The binder covers a patch of strands and loops on a ricin B lectin domain-containing protein from Candolleomyces. A phenylalanine on one target loop sits among several binder side chains, and the rest of the patch mixes small hydrophobic groups, exposed backbone and a few charges.

The target: MALVVGKKIITNVQHFNRVADLEGSAVNAPIIGFKRHGQANQIFNFEPTENTQVKISIRVGNQDVYVASVDPSAGAPLRGVDGGVFSLYTVHQRPGEVFKISIESGGRDLFWTLENDAEKTRVTLQPENGGANQLWAPEAV

The starting binder, a nanobody: EVQLVESGGGVVQPGGSLRLSCVASRIDISFYIMAWYRQTPGNQRDWLATIIRTGFTAYADSVKGRFTVSRDNAKNTVYLQMNSLRPEDTALYYCRDDRDDYWGQGTLVTVSS

Predicted complex (target, then binder):
Amino acid sequence: MALVVGKKIITNVQHFNRVADLEGSAVNAPIIGFKRHGQANQIFNFEPTENTQVKISIRVGNQDVYVASVDPSAGAPLRGVDGGVFSLYTVHQRPGEVFKISIESGGRDLFWTLENDAEKTRVTLQPENGGANQLWAPEAV
Amino acid sequence: EVQLVESGGGVVQPGGSLRLSCVASRIDISFYIMAWYRQTPGNQRDWLATIIRTGFTAYADSVKGRFTVSRDNAKNTVYLQMNSLRPEDTALYYCRDDRDDYWGQGTLVTVSS
Repeated sequence: MALVVGKKIITNVQHFNRVADLEGSAVNAPIIGFKRHGQANQIFNFEPTENTQVKISIRVGNQDVYVASVDPSAGAPLRGVDGGVFSLYTVHQRPGEVFKISIESGGRDLFWTLENDAEKTRVTLQPENGGANQLWAPEAV
Repeated sequence: EVQLVESGGGVVQPGGSLRLSCVASRIDISFYIMAWYRQTPGNQRDWLATIIRTGFTAYADSVKGRFTVSRDNAKNTVYLQMNSLRPEDTALYYCRDDRDDYWGQGTLVTVSS
């Protein structure tokens, strides 16, 4: 099964003027939708693991933080955390080089979702909705 | 500066078809994700369709199956083919790229019986 691997800027397909962004390049900050500028806090490194899942990291200064949701639920934000904490995500590659990103919680999958195009809208975990606001288009860096 | 010029709007009967064009200048659209929006008076602009660099397309439910977005990178142009038009499709239509905070003047589509 093919995986999205390596450093990417990822653009929301519905809210196409927004990329995933670690707010303020700050540890423990939420992941938001933001205008693309291509700096390190918009570069998400997809690191494969043994079970076809990935860890996702962002460079902050001299360290990497990982995207985590410790107790994921519908509506929960994603955060870039330090201290070796991470979550495992499943990347669902679709035809046309787009993908969805999920985490399992309580026997169901929750997907990285951007609900609107307002600047700094948080990326949240939501049940699958079949919409393009859960599709992400990668740009290799 | 970047300009996106929409054209191809007009008056059409319900069930009719139109093809809109969006010609870009000062950017090479082959490096951009492009999208179409529409707006009725007093309302926010509504997303209709996105086309990514590889040609993958996505549509709002209200237009899926009736509208088709395409691109011709050699002509620096994005198209919106609109079929089975309905009165509720009457709006000002805009294209956008994913990196510039720019709205053109749009092109008016009127669907009336």

Both chains are numbered sequentially, with no antibody numbering scheme. Every structure and binding outcome here is a prediction, with no affinity measurement behind it. Each design makes swaps in the reference, the best binder so far, which at first is the starting nanobody.

## Design 1: I52M+T54V+F56Q

All three swaps fall in CDR2. Ile52 rests on the target's Ala137, Thr54 hydrogen-bonds to its Gly96 backbone and touches Glu97, and Phe56 lies against its Gly96, Val98 and Leu135.

Once they are introduced, the predicted interaction weakens sharply, and no reliable pose emerges. Valine lacks threonine's hydroxyl, which may matter, but the swaps cannot be judged separately.

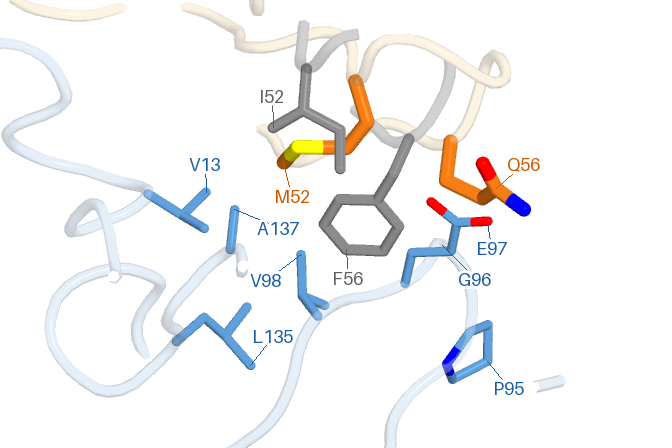
F56Q and I52M near the target's Gly96, Val98 and Ala137, with old side chains gray, new ones orange and target residues blue. The close-ups each come from a single predicted structure, whose polar contacts are dashed; some don't hold up in repeat predictions, and the text doesn't count them.

## Design 2: F56Y+D97L

The binder's Phe56 covers the target's Val98 and Leu135, while Asp97 in CDR3 only grazes the target's Phe16.

This mutant shows greatly diminished predicted binding and cannot be placed with confidence. An added hydroxyl beside hydrophobic groups could be costly, as could reshaping CDR3.

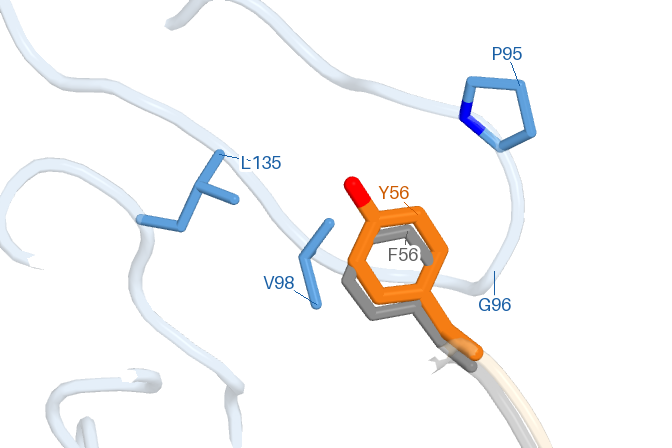
F56Y beside the target's Gly96, Val98 and Leu135.

## Design 3: T50I+F56G

Thr50 in CDR2 touches the target's Val13 and hydrogen-bonds to its backbone. Phe56 loses the ring it lays on the target's Val98.

The computed verdict is much worse, with no trustworthy pose. Isoleucine cannot make threonine's side-chain hydrogen bond, one possible cause.

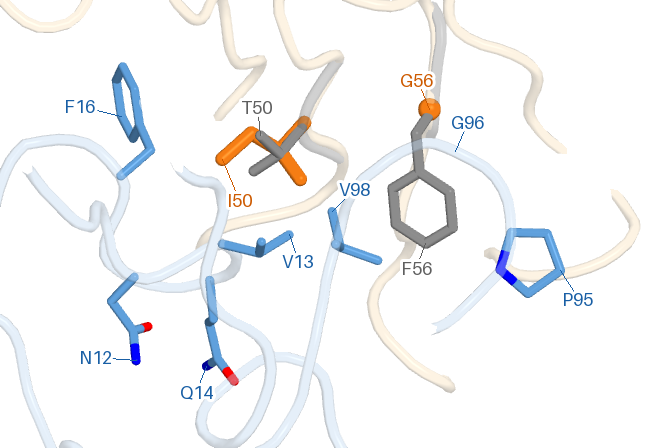
F56G and T50I, overlaid on the earlier pose, near the target's Val13 and Val98.

## Design 4: A35P+I52L+F56L

Ala35 in CDR1 contacts the target's Phe16, while Ile52 and Phe56 meet the target's Ala137 and Val98, respectively.

The variant is predicted to be strongly detrimental, and its placement is uncertain. Both leucines stay hydrophobic, but proline may distort the binder's backbone beside Phe16.

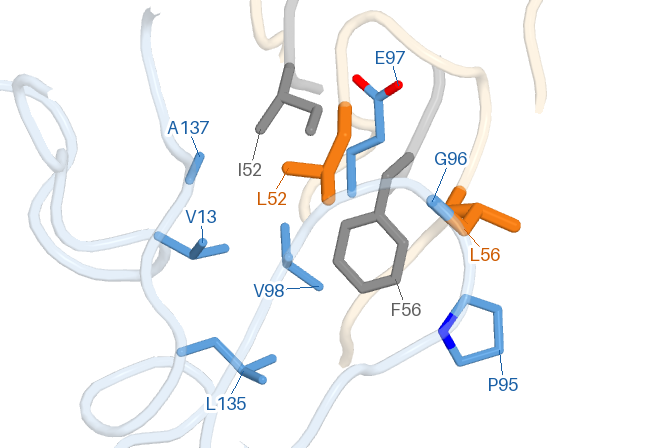
F56L and I52L near the target's Val98, Leu135 and Ala137.

## Design 5: F56L+D98L

Leucine replaces both Phe56, on the target's Val98 and Leu135, and CDR3's Asp98, on the target's Phe16.

The modelled interface is plausibly far less stable, with no convincing pose. Offering hydrophobic side chains to hydrophobic partners does not seem to be enough.

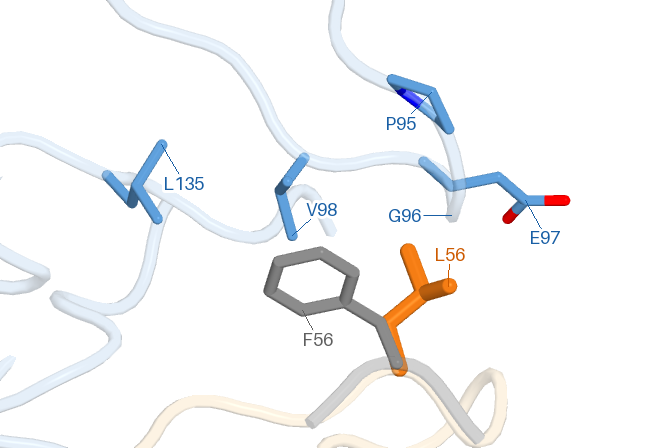
F56L, overlaid on the earlier pose, beside the target's Val98 and Leu135.

## Design 6: R53Y+R96P+D98N

Arg53 in CDR2 forms a salt bridge with the target's Glu139. Arg96 and Asp98 in CDR3 both lean on the target's Phe16.

With these swaps, the predicted interaction strengthens, and this design becomes the reference. Tyr53 trades the salt bridge for a hydrogen bond to the target's Pro138 backbone. Pro96 stays on Phe16, while Asn98 touches Phe16 and Asn17 and hydrogen-bonds to the Phe16 backbone. Binder Thr54 also settles against the target's Gly96. An amide can donate a hydrogen bond where aspartate cannot, which may help, though the credit is shared.

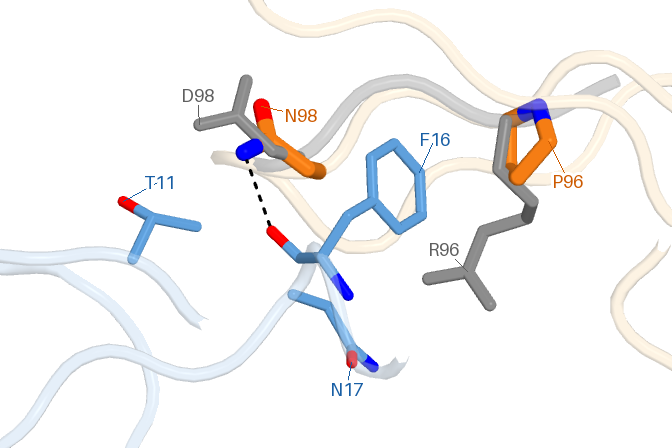
D98N and R96P around the target's Phe16 and Asn17.

## Design 7: Y53S+F56L

Tyr53 bonds to the target's Pro138 backbone, and Phe56 sits on its Val98 and Leu135.

Predicted binding of this mutant falls steeply, leaving no dependable pose. Serine may be too short for tyrosine's bond, though leucine at 56 has also appeared only in poorly rated designs.

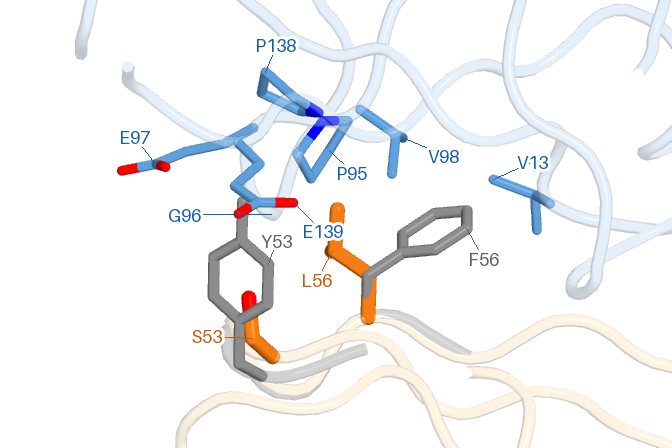
F56L and Y53S, overlaid on the earlier pose, near the target's Val98 and Pro138.

## Design 8: I52T+P96R

Ile52 contacts the target's Ala137. Pro96, on the target's Phe16, reverts to arginine.

The verdict is improved predicted binding, making this the new reference. Thr52 only brushes the target's Val98 and Ala137, Arg96 lies on Phe16, and binder Arg99 regains a salt bridge with the target's Glu139 that it had at the start. Meanwhile, binder Asn98 loses its backbone bond and its contact with Asn17, and Thr54 leaves the target's Glu97. The salt bridge may contribute, but these mixed changes do not clearly explain the gain.

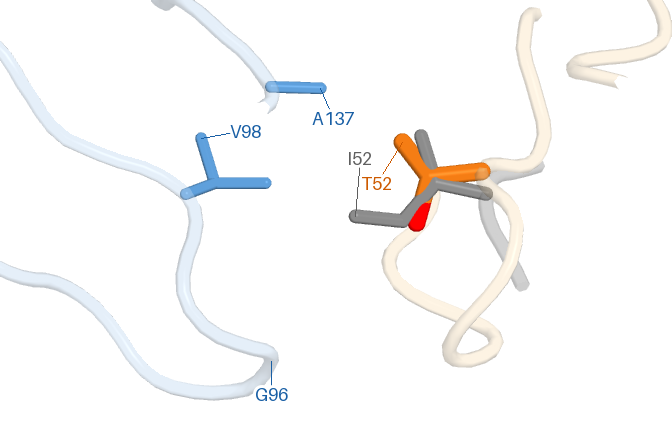
I52T near the target's Val98 and Ala137.

## Design 9: A35L+T50Q

Ala35 touches the target's Phe16, and Thr50 holds the backbone of its Val13.

The variant comes out as highly detrimental to predicted binding, without a credible pose. Both replacements are larger and may crowd this target loop.

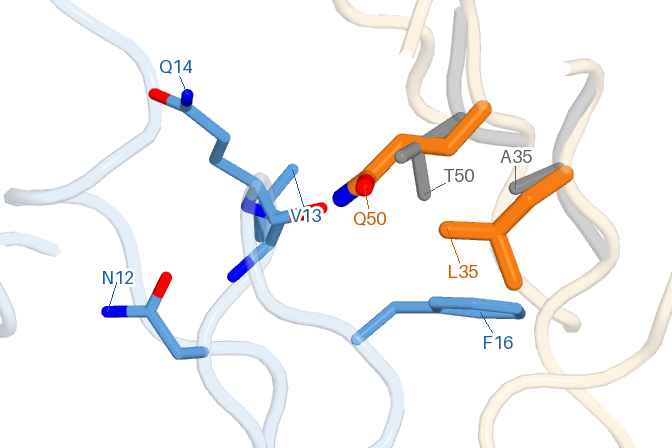
T50Q and A35L, overlaid on the earlier pose, by the target's Val13 and Phe16.

## Design 10: D97G+N98S

In CDR3, Asp97 skims the target's Phe16 and Asn98 rests against it.

After these swaps, the modelled interface is plausibly much less stable. Gly97 and Ser98 keep the same contacts, so those offer no explanation. Glycine may loosen the loop.

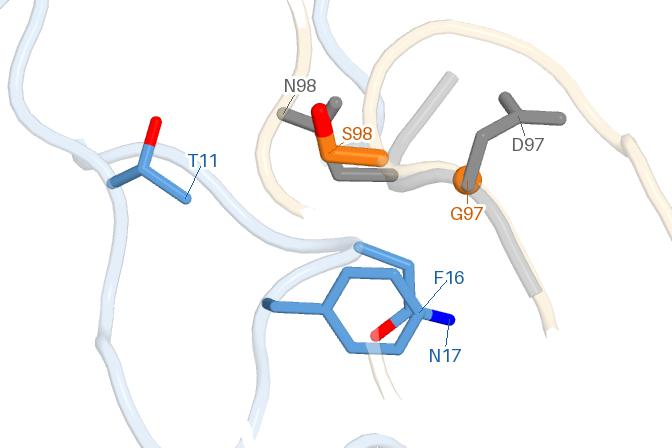
N98S and D97G near the target's Phe16 and Asn17.

## Design 11: T50S+R96Y

Thr50 bonds to the target's Val13 backbone, and Arg96 flanks its Phe16.

Once both are replaced, the predicted interaction weakens greatly and the pose is unresolved. Serine keeps the hydroxyl, so the missing methyl group or the bulky ring at 96 may be responsible.

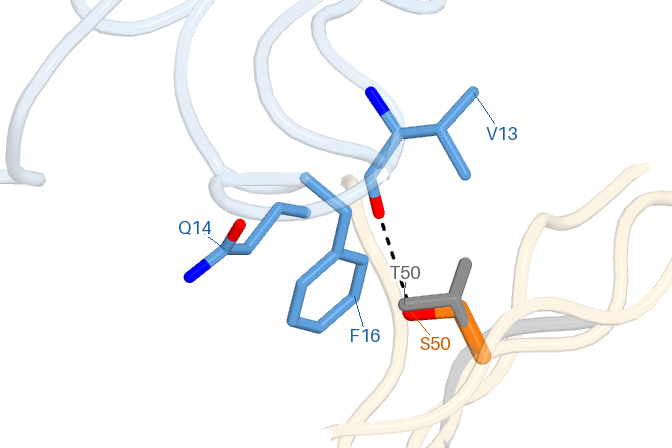
T50S beside the target's Val13, Gln14 and Phe16.

## Design 12: M34Y+T50Q

Met34 in CDR1 makes only glancing contact with the target's Phe16, while Thr50 engages its Val13.

The mutant's predicted binding is heavily diminished, with no secure placement. Glutamine may be too long for threonine's spot, and tyrosine could disturb the nanobody's own packing.

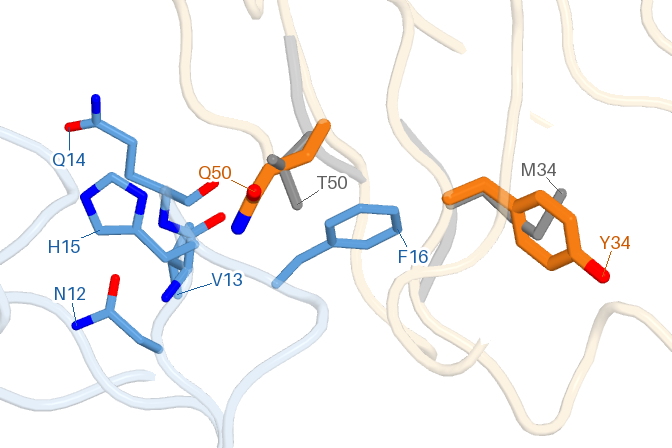
T50Q and M34Y, overlaid on the earlier pose, by the target's Val13 and Phe16.

## Design 13: Y53P+N98D+R99K

Tyr53 now lightly touches the target's Thr11, Pro138 and Glu139, and Asn98 meets its Phe16. Arg99 pairs with the target's Glu139 while lying against the like-charged Arg36.

The computed verdict is far worse, and no firm pose results. Proline could bend CDR2, aspartate restores a charge beside Phe16, and lysine has less reach than arginine. Any of these might contribute.

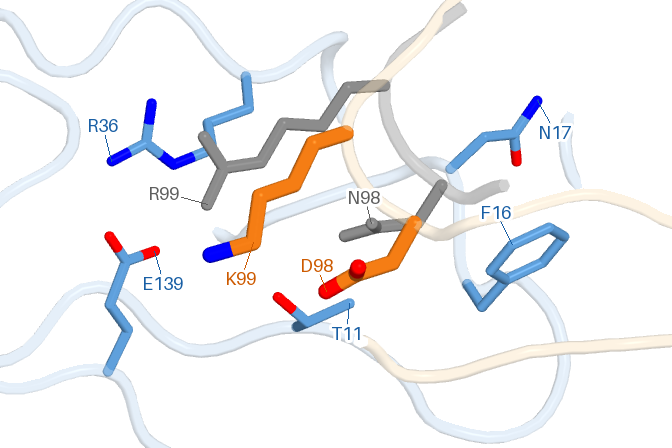
R99K and N98D near the target's Phe16, Arg36 and Glu139.

## Design 14: A35G+F56G

Glycine replaces Ala35, against the target's Phe16, and Phe56, against its Val98 and Leu135.

The variant is predicted to be beneficial and becomes the reference. Gly35 just skims Phe16, and Gly56 just skims the target's Gly96. Elsewhere, binder Trp47 and Thr50 now reach Phe16, and Thr54 returns to the target's Glu97. Removing bulk may let the surfaces settle closer. F56G also appeared in design 3, so its effect probably depends on the residues around it.

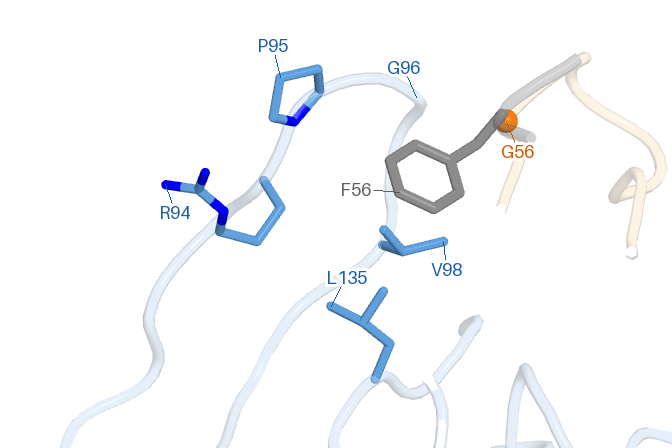
F56G near the target's Gly96, Val98 and Leu135.

## Design 15: Y53W+T54L+G56S

In CDR2, Tyr53 grazes the target's Thr11, Pro138 and Glu139, Thr54 touches its Glu97, and Gly56 brushes its Gly96.

The modelled interface is plausibly about as stable as before, so the reference stays. Trp53 lies on Pro138 and Glu139, and Leu54 keeps the Glu97 contact. Ser56 hydrogen-bonds to Glu97's side chain and backbone, and binder Thr52 bonds to it too. These bonds may merely replace ones made with water.

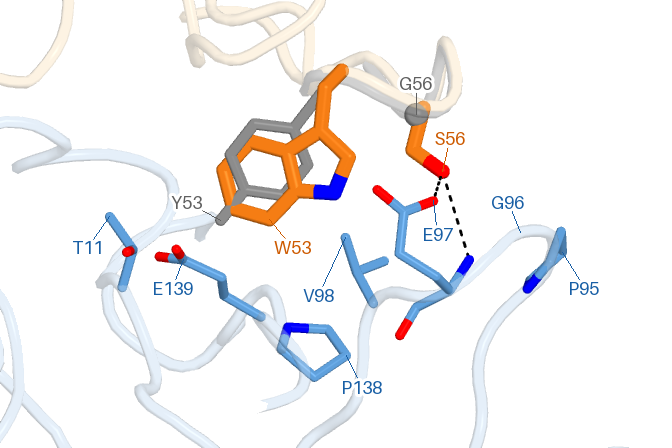
Y53W and G56S near the target's Glu97, Pro138 and Glu139.

## Design 16: T50P+N98R

Thr50 bonds to the target's Val13 backbone and touches Val13 and Phe16. Asn98 also contacts the target's Phe16.

With this pair introduced, the predicted interaction weakens markedly. Pro50 keeps the packing but loses the hydrogen bond. Arg98 leaves Phe16 and sits near the target's Arg36 as binder Arg99 moves away, and binder Trp47 also loses Phe16. Binder Asp100 gains a hydrogen bond to the target's Asn17 and a salt bridge with its Arg18, apparently too little to offset the looser hold on Val13 and Phe16.

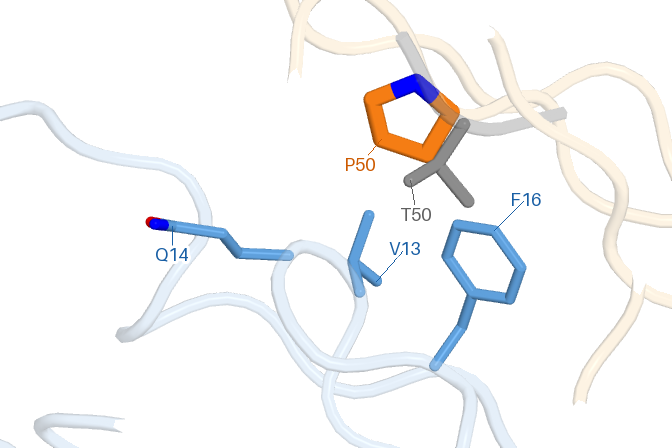
T50P beside the target's Val13, Gln14 and Phe16.

## What the target wants

The best binder is design 14, which carries A35G+I52T+R53Y+F56G+D98N. Its interface is modelled with confidence, and its predicted binding is far better than the starting nanobody's.

Its sequence: EVQLVESGGGVVQPGGSLRLSCVASRIDISFYIMGWYRQTPGNQRDWLATITYTGGTAYADSVKGRFTVSRDNAKNTVYLQMNSLRPEDTALYYCRDNRDDYWGQGTLVTVSS

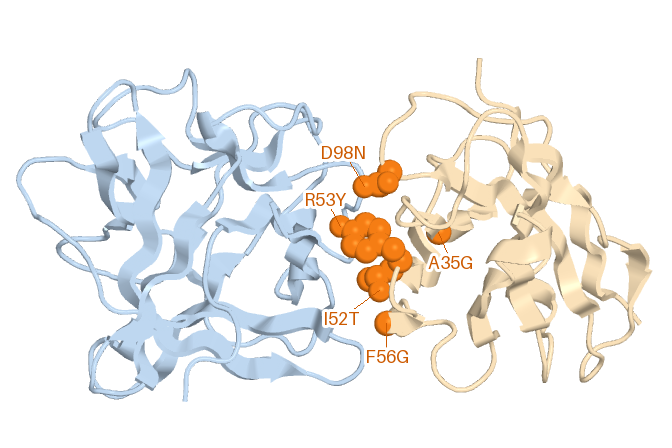
The final complex, with the target pale blue, the binder pale orange and side chains that differ from the start as orange spheres.

The predictions favor surrounding the target's Phe16 with the binder's Ile33, Tyr37, Trp47, Thr50, Arg96 and Asn98, a mix of hydrophobic, aromatic and uncharged polar groups plus a long arginine side chain. They also favor threonine at binder position 50, compact and able to bond to the target's Val13 backbone. Every design that replaces it fares much worse, though always alongside another swap.

CDR2 looks more permissive toward the target's Glu97 and Pro138. An aromatic residue at 53, threonine or leucine at 54, and glycine or serine at 56 all fit well-rated designs, as does threonine at 52. Extra hydrogen bonds there bring no clear predicted gain.

Since no swap is tested alone, the cautions are tentative. The predictions favor keeping binder position 35 very small and 98 a neutral amide, and avoiding designs that add bulk at 34, 35 or 50, loosen CDR3, or give up the hydrogen bond to the target's Val13.